Designing a nanobody against a LuxR-related regulator

A helical protein surface that mixes small hydrophobic side chains with charged ones and exposed backbone poses an awkward chemical problem. A binder has to cover the greasy parts closely, yet any polar group it buries loses its water and needs a new partner. Here the surface belonged to a LuxR C-terminal-related transcriptional regulator from Neptuniibacter sp., and the binder was a nanobody of 118 residues. All structures and binding effects described here were computed, not measured.

The target, possibly one domain of the full protein: MPSKKVDQLTERQKTVLEGIVQGKSFYVIGCDLGISEAGVRDHMDRIYKRIGVNNRTAAAVAYLKHLNPGMKTRAIGM

The starting nanobody: QVQLQESGGGLVQAGGSLRLSCAASAATSSFYFVGWYRQAPGKERAAAAAAIDGEPVSAADSVKGRFTISRDNAKNTVYLQMNSLKPEDTAVYYCAALFDDDNNVLYWGQGTQVTVSS

Numbering runs sequentially along each chain and follows no antibody scheme. In the starting model, the binder's Y32 and F33 in CDR1, I52 in CDR2 and L98 in CDR3 gathered around target V61. A script chose mutations in the binder, and each design was built on and compared with the best so far, called the incumbent.

The first design combined F33->Y + L106->V. Binder F33 had rested against target T57, V61 and I76, and L106 in CDR3 against target T57. What the pair did to predicted binding was strengthen it greatly, and this design became the incumbent. Y33 touched only target V61, while V106 stayed on target T57. The pose shifted: framework residues E44 and A47 gained hydrogen bonds to target S25 and the Q22 backbone, respectively, while binder S58 lost those to the backbone of target R74 and I76. The new seating may explain the gain, but neither mutation could be credited alone.

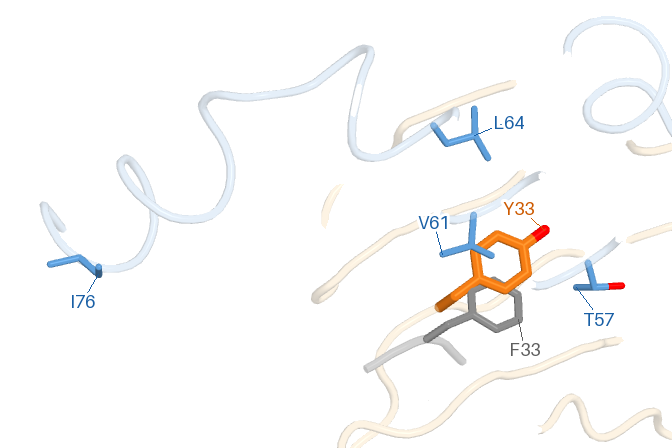
F33->Y near target T57, V61, L64 and I76, with the old side chain gray, the new one orange and target residues blue. Dashes in these pictures mark polar contacts in a single prediction; a bond that most other predictions lack is treated as absent in the text.

The next design made V57->T in CDR2, where the valine had lain against target L64, N68 and M71. With this mutation applied, contact with the target was expected to weaken sharply. No reliable pose emerged. Threonine has nearly the shape of valine but trades a methyl for a hydroxyl, so the likely cost was a polar group on a largely greasy patch.

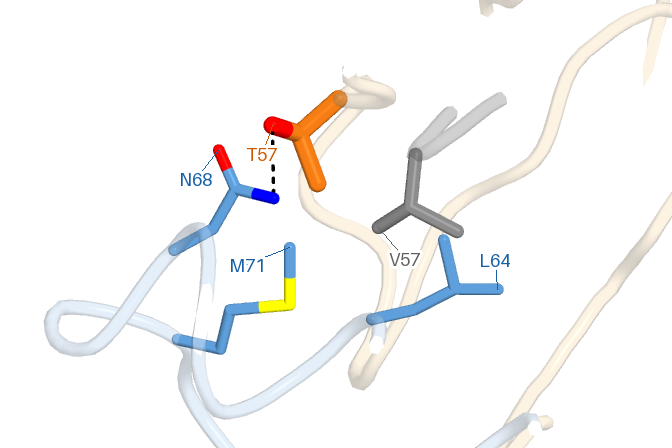
V57->T beside target L64, N68 and M71.

Another design paired V57->I + V106->S, changing that same valine and the one that touched target T57. If the binder underwent both, its complex was predicted to form less readily. I57 kept target L64 and N68 but lost M71, and S106 still reached target T57. Binder Y32 gained a hydrogen bond to target K65, but binder D53 lost its salt bridge to that lysine and I52 left target L64. The bulkier isoleucine may have unsettled CDR2, although the serine could share the blame.

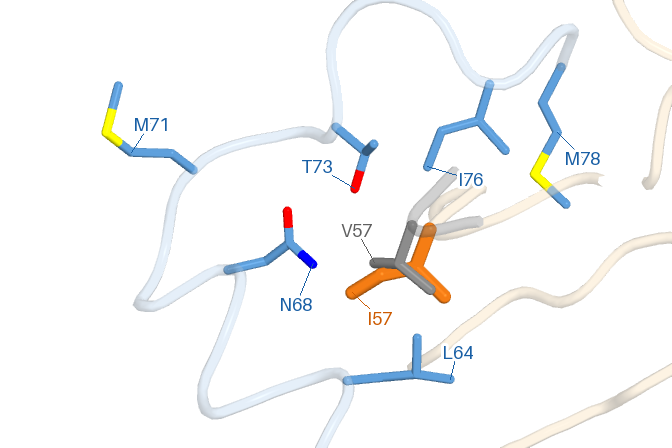
V57->I among target L64, N68, M71, T73, I76 and M78.

Y33->R replaced the CDR1 ring that leaned on target V61. The computed binding outlook was strongly negative. The model could not place this binder with confidence, perhaps because a flexible, charged side chain made a poor substitute for an aromatic face against valine.

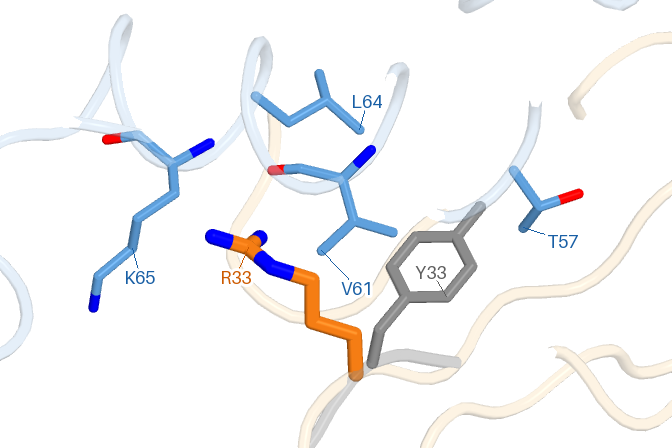
Y33->R laid onto the incumbent's pose, near target T57, V61, L64 and K65.

L98->G removed the CDR3 side chain that had covered target A58 and V61. The predicted consequence for complex formation was a large loss. No dependable structure was available to inspect. Glycine offers no side chain for either packing or hydrogen bonding, and it may also have loosened the base of the loop.

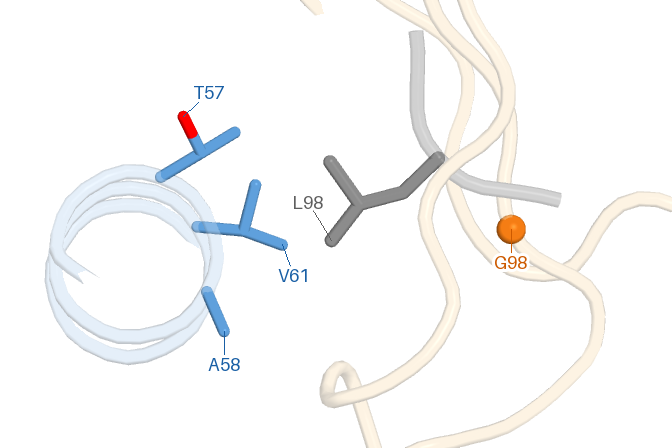
L98->G near target T57, A58 and V61.

Y33->F + N104->D took the hydroxyl off the ring at target V61 and put a charge in CDR3. Binder N104 had nestled against target V53 and N54, with hydrogen bonds to the N54 backbone and, through its own backbone, to target N55. What these mutations did to modelled binding was weaken it severely, leaving the pose uncertain. Aspartate lacks the hydrogen-bond donor of the asparagine side chain, which might have mattered, but its effect could not be separated from the return to phenylalanine.

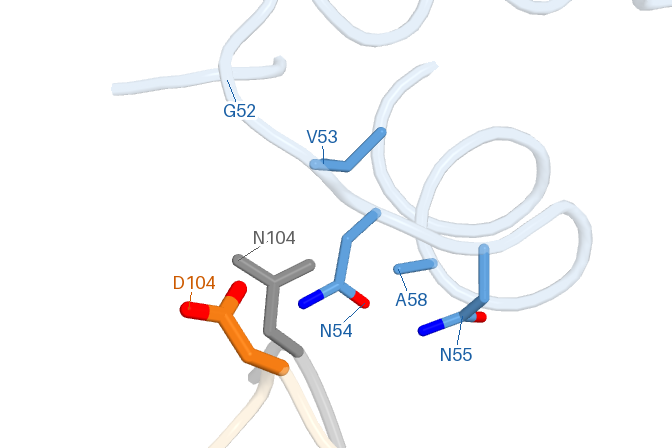
N104->D laid onto the incumbent's pose, near target G52, V53, N54, N55 and A58.

In Y32->I + N103->F, the CDR1 tyrosine had pressed on target V61, whereas the CDR3 asparagine had only grazed target A58. When both were applied, the hold on the target was expected to weaken greatly. No convincing arrangement of the chains was found. Both replacements were hydrophobic, so added greasiness was apparently not enough, though either could have caused the loss.

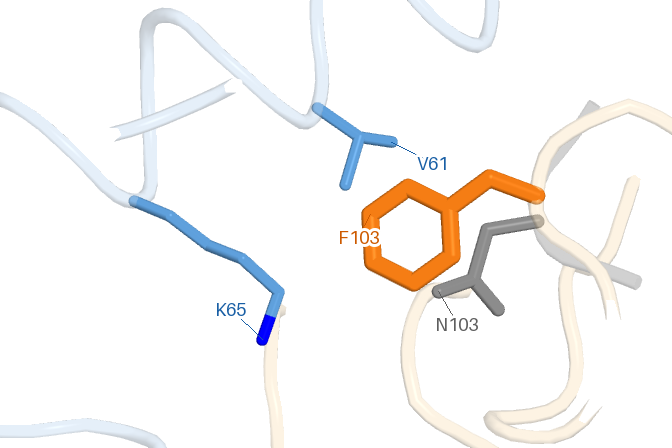
N103->F with target V61 and K65.

Y33->K + I52->K put lysines where the tyrosine had met target V61 and the CDR2 isoleucine had met target L64, K65 and M71. With this pair, the complex was predicted to form far less readily, and its geometry was unresolved. Positive charges beside hydrophobic residues and target K65 were plausibly costly, but their separate contributions remained unknown.

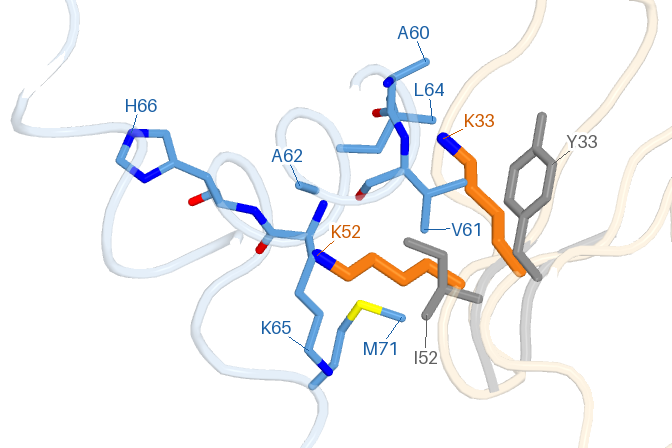
Y33->K + I52->K laid onto the incumbent's pose, near target V61, L64, K65 and M71.

I52->L merely moved a branch in the side chain lying on target L64, K65 and M71. The predicted outlook for binding was much poorer. L52 retained target L64 and K65 but lost M71, and the nanobody shifted. Binder E55 gained a salt bridge to target R74, yet the framework's hydrogen bonds to target S25 and Q22 disappeared, and binder E44 approached the like-charged target E37. Side-chain shape here seemed to influence the seating of the whole binder.

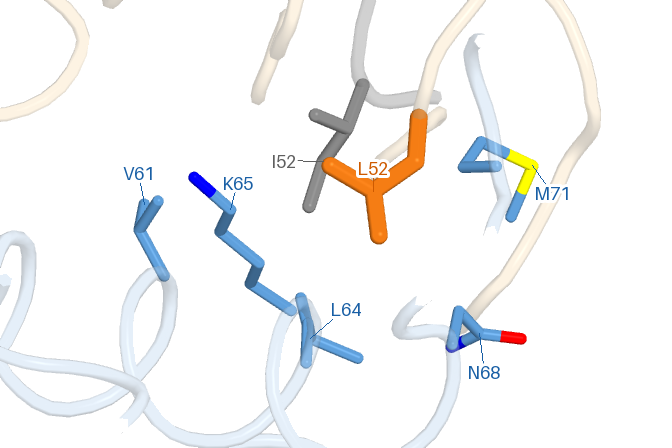
I52->L among target V61, L64, K65, N68 and M71.

N103->D charged the CDR3 residue that only brushed target A58. Its computed consequence for complex formation was a heavy loss, with no trustworthy pose. So faint an original contact did not explain the result.

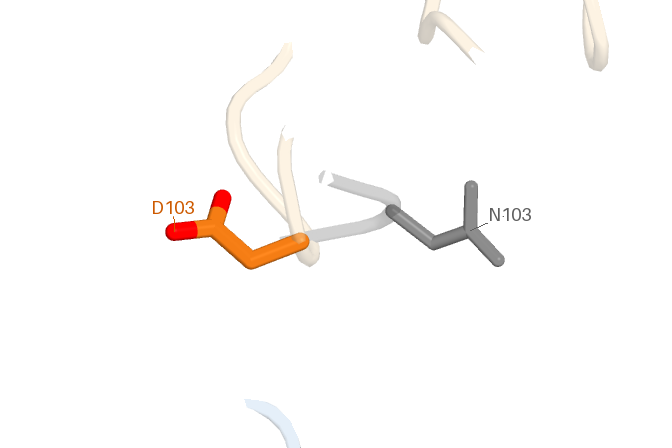
N103->D laid onto the incumbent's pose, with no target residue close enough to be drawn.

L98->N put an amide in place of the CDR3 leucine on target A58 and V61. What this did to predicted binding was strengthen it, and the design became the incumbent, carrying F33->Y + L106->V with it. In a shifted pose, N98 formed a hydrogen bond to target K65. Binder Y32 moved from target V61 to K65 and bonded to the backbone of target G70. Binder E44 exchanged its hydrogen bond to target S25 for a salt bridge to target R56, and A47 lost its backbone bond to target Q22. Unlike glycine, asparagine offered a polar contact in return for the lost packing, which probably favored the new arrangement.

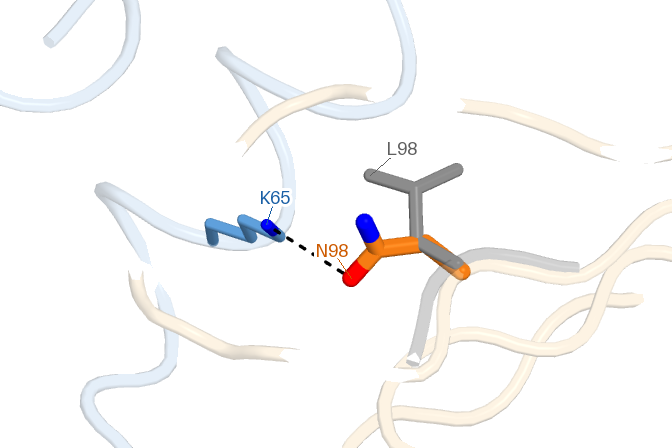
L98->N beside target K65, with the old binder laid onto the new pose.

N104->Q lengthened a CDR3 side chain that now sat against target P2 and V61 and bonded to the backbone of target A58. When it was applied, contact with the target was expected to weaken drastically. The model settled on no clear pose. Since the amide was preserved, its reach was the likely problem.

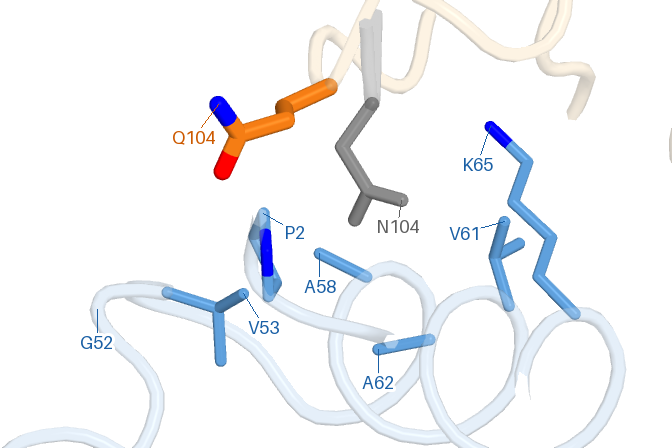
N104->Q near target P2, V53, A58, V61 and K65.

V57->A trimmed the CDR2 valine that now touched target L64 and N68. With this mutation, the complex was predicted to form much less readily, and no placement was secure. Alanine was probably too short to fill the space. Together with the threonine and, less cleanly, the isoleucine design, this suggested a need for both the size and the nonpolar character of valine.

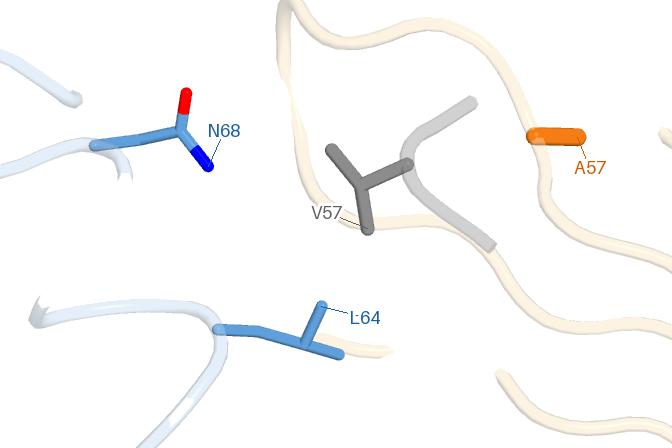
V57->A beside target L64 and N68.

N104->D was then made alone, replacing the amide that engaged target P2, V61 and the A58 backbone. The computed binding outlook was far worse. D104 lay against target M1 and P2, hydrogen-bonded to target S3 and formed a salt bridge with target K65, but no longer met A58 or V61. Binder A47 also lost target V21. The attractive new contacts apparently could not replace the old ones, perhaps because aspartate cannot donate a side-chain hydrogen bond to the helix backbone.

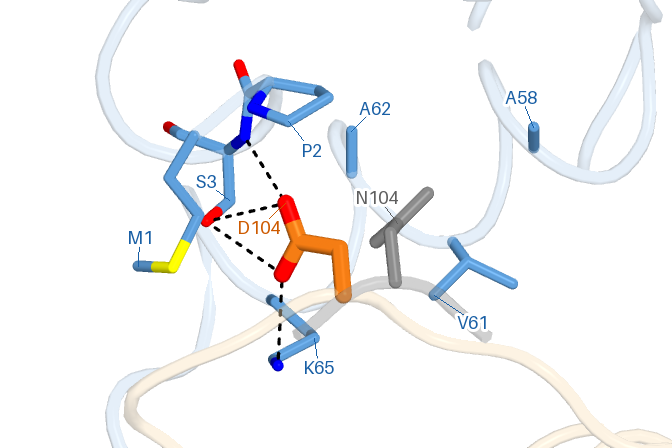
N104->D with target M1, P2, S3, A58, V61 and K65.

Y33->N exchanged the CDR1 ring, still on target V61, for a small amide. The predicted consequence for the complex was a large loss, and its structure could not be assigned reliably. As with arginine and lysine here, the missing aromatic surface was a reasonable explanation.

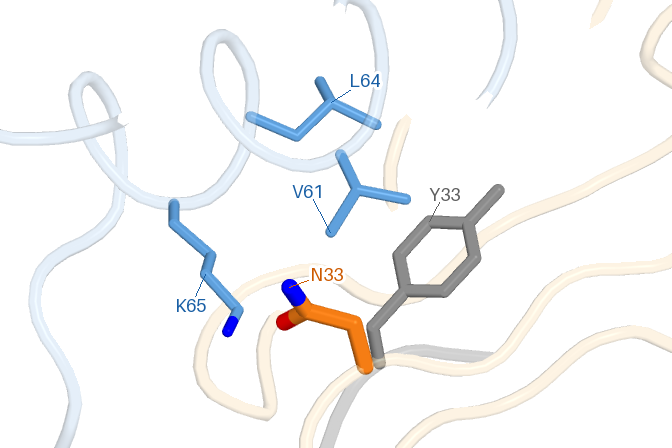
Y33->N laid onto the incumbent's pose, near target V61, L64 and K65.

D100->W introduced a bulky ring at a CDR3 residue whose backbone had hydrogen-bonded to target K65. Its effect on modelled binding was to weaken it greatly. No credible pose resulted. Because the old contact ran through the backbone, the mutation may have acted indirectly, by crowding or reshaping the loop.

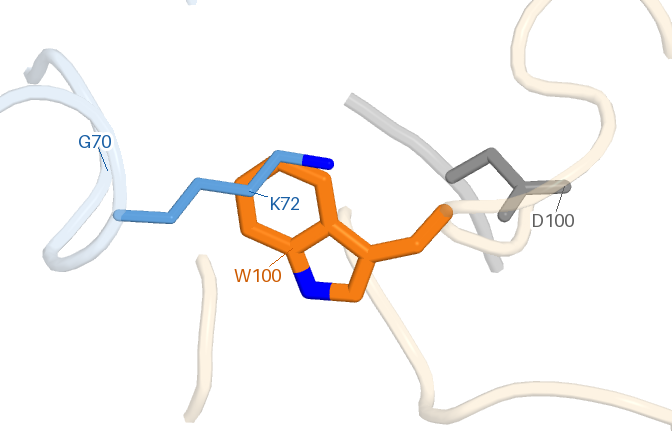
D100->W near target G70 and K72.

The best design overall carried F33->Y + L98->N + L106->V. Its predicted binding was far better than that of the starting nanobody, although the modelled interface was only moderately certain.

The final nanobody: QVQLQESGGGLVQAGGSLRLSCAASAATSSFYYVGWYRQAPGKERAAAAAAIDGEPVSAADSVKGRFTISRDNAKNTVYLQMNSLKPEDTAVYYCAANFDDDNNVVYWGQGTQVTVSS

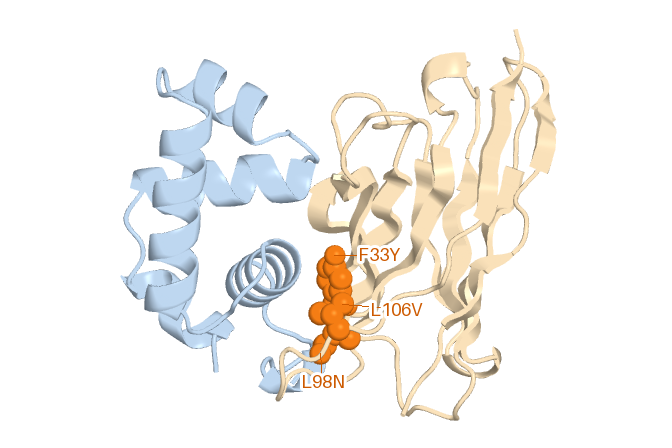
The whole final complex, with the target pale blue, the binder pale orange and the side chains that differ from the start as orange spheres.

Against this target, the predictions favored closely fitted nonpolar contacts on target V61 and L64: an aromatic ring at binder position 33, tyrosine in the best design, with isoleucine at 52 and valine at 57. Around them, they favored hydrogen bonds to target K65 from binder N98 and the backbone of D100 and N103, with Y32 lying alongside, and a short neutral amide at binder 104 to meet the backbone of target A58. At the edges, binder E44 paired with target R56 and binder S58 bonded to the backbone of target V21, though neither was tested by mutation. Valine at binder 106 was retained without its contribution being isolated.

The predictions disfavored charged or small polar residues at binder 33, a smaller or more polar residue at 57, altered branching at 52, glycine at 98, tryptophan at 100, aspartate at 103 or 104, and a longer amide at 104. At these positions they favored a close match of shape and hydrogen bonding, which even a chemically similar substitute often failed to supply.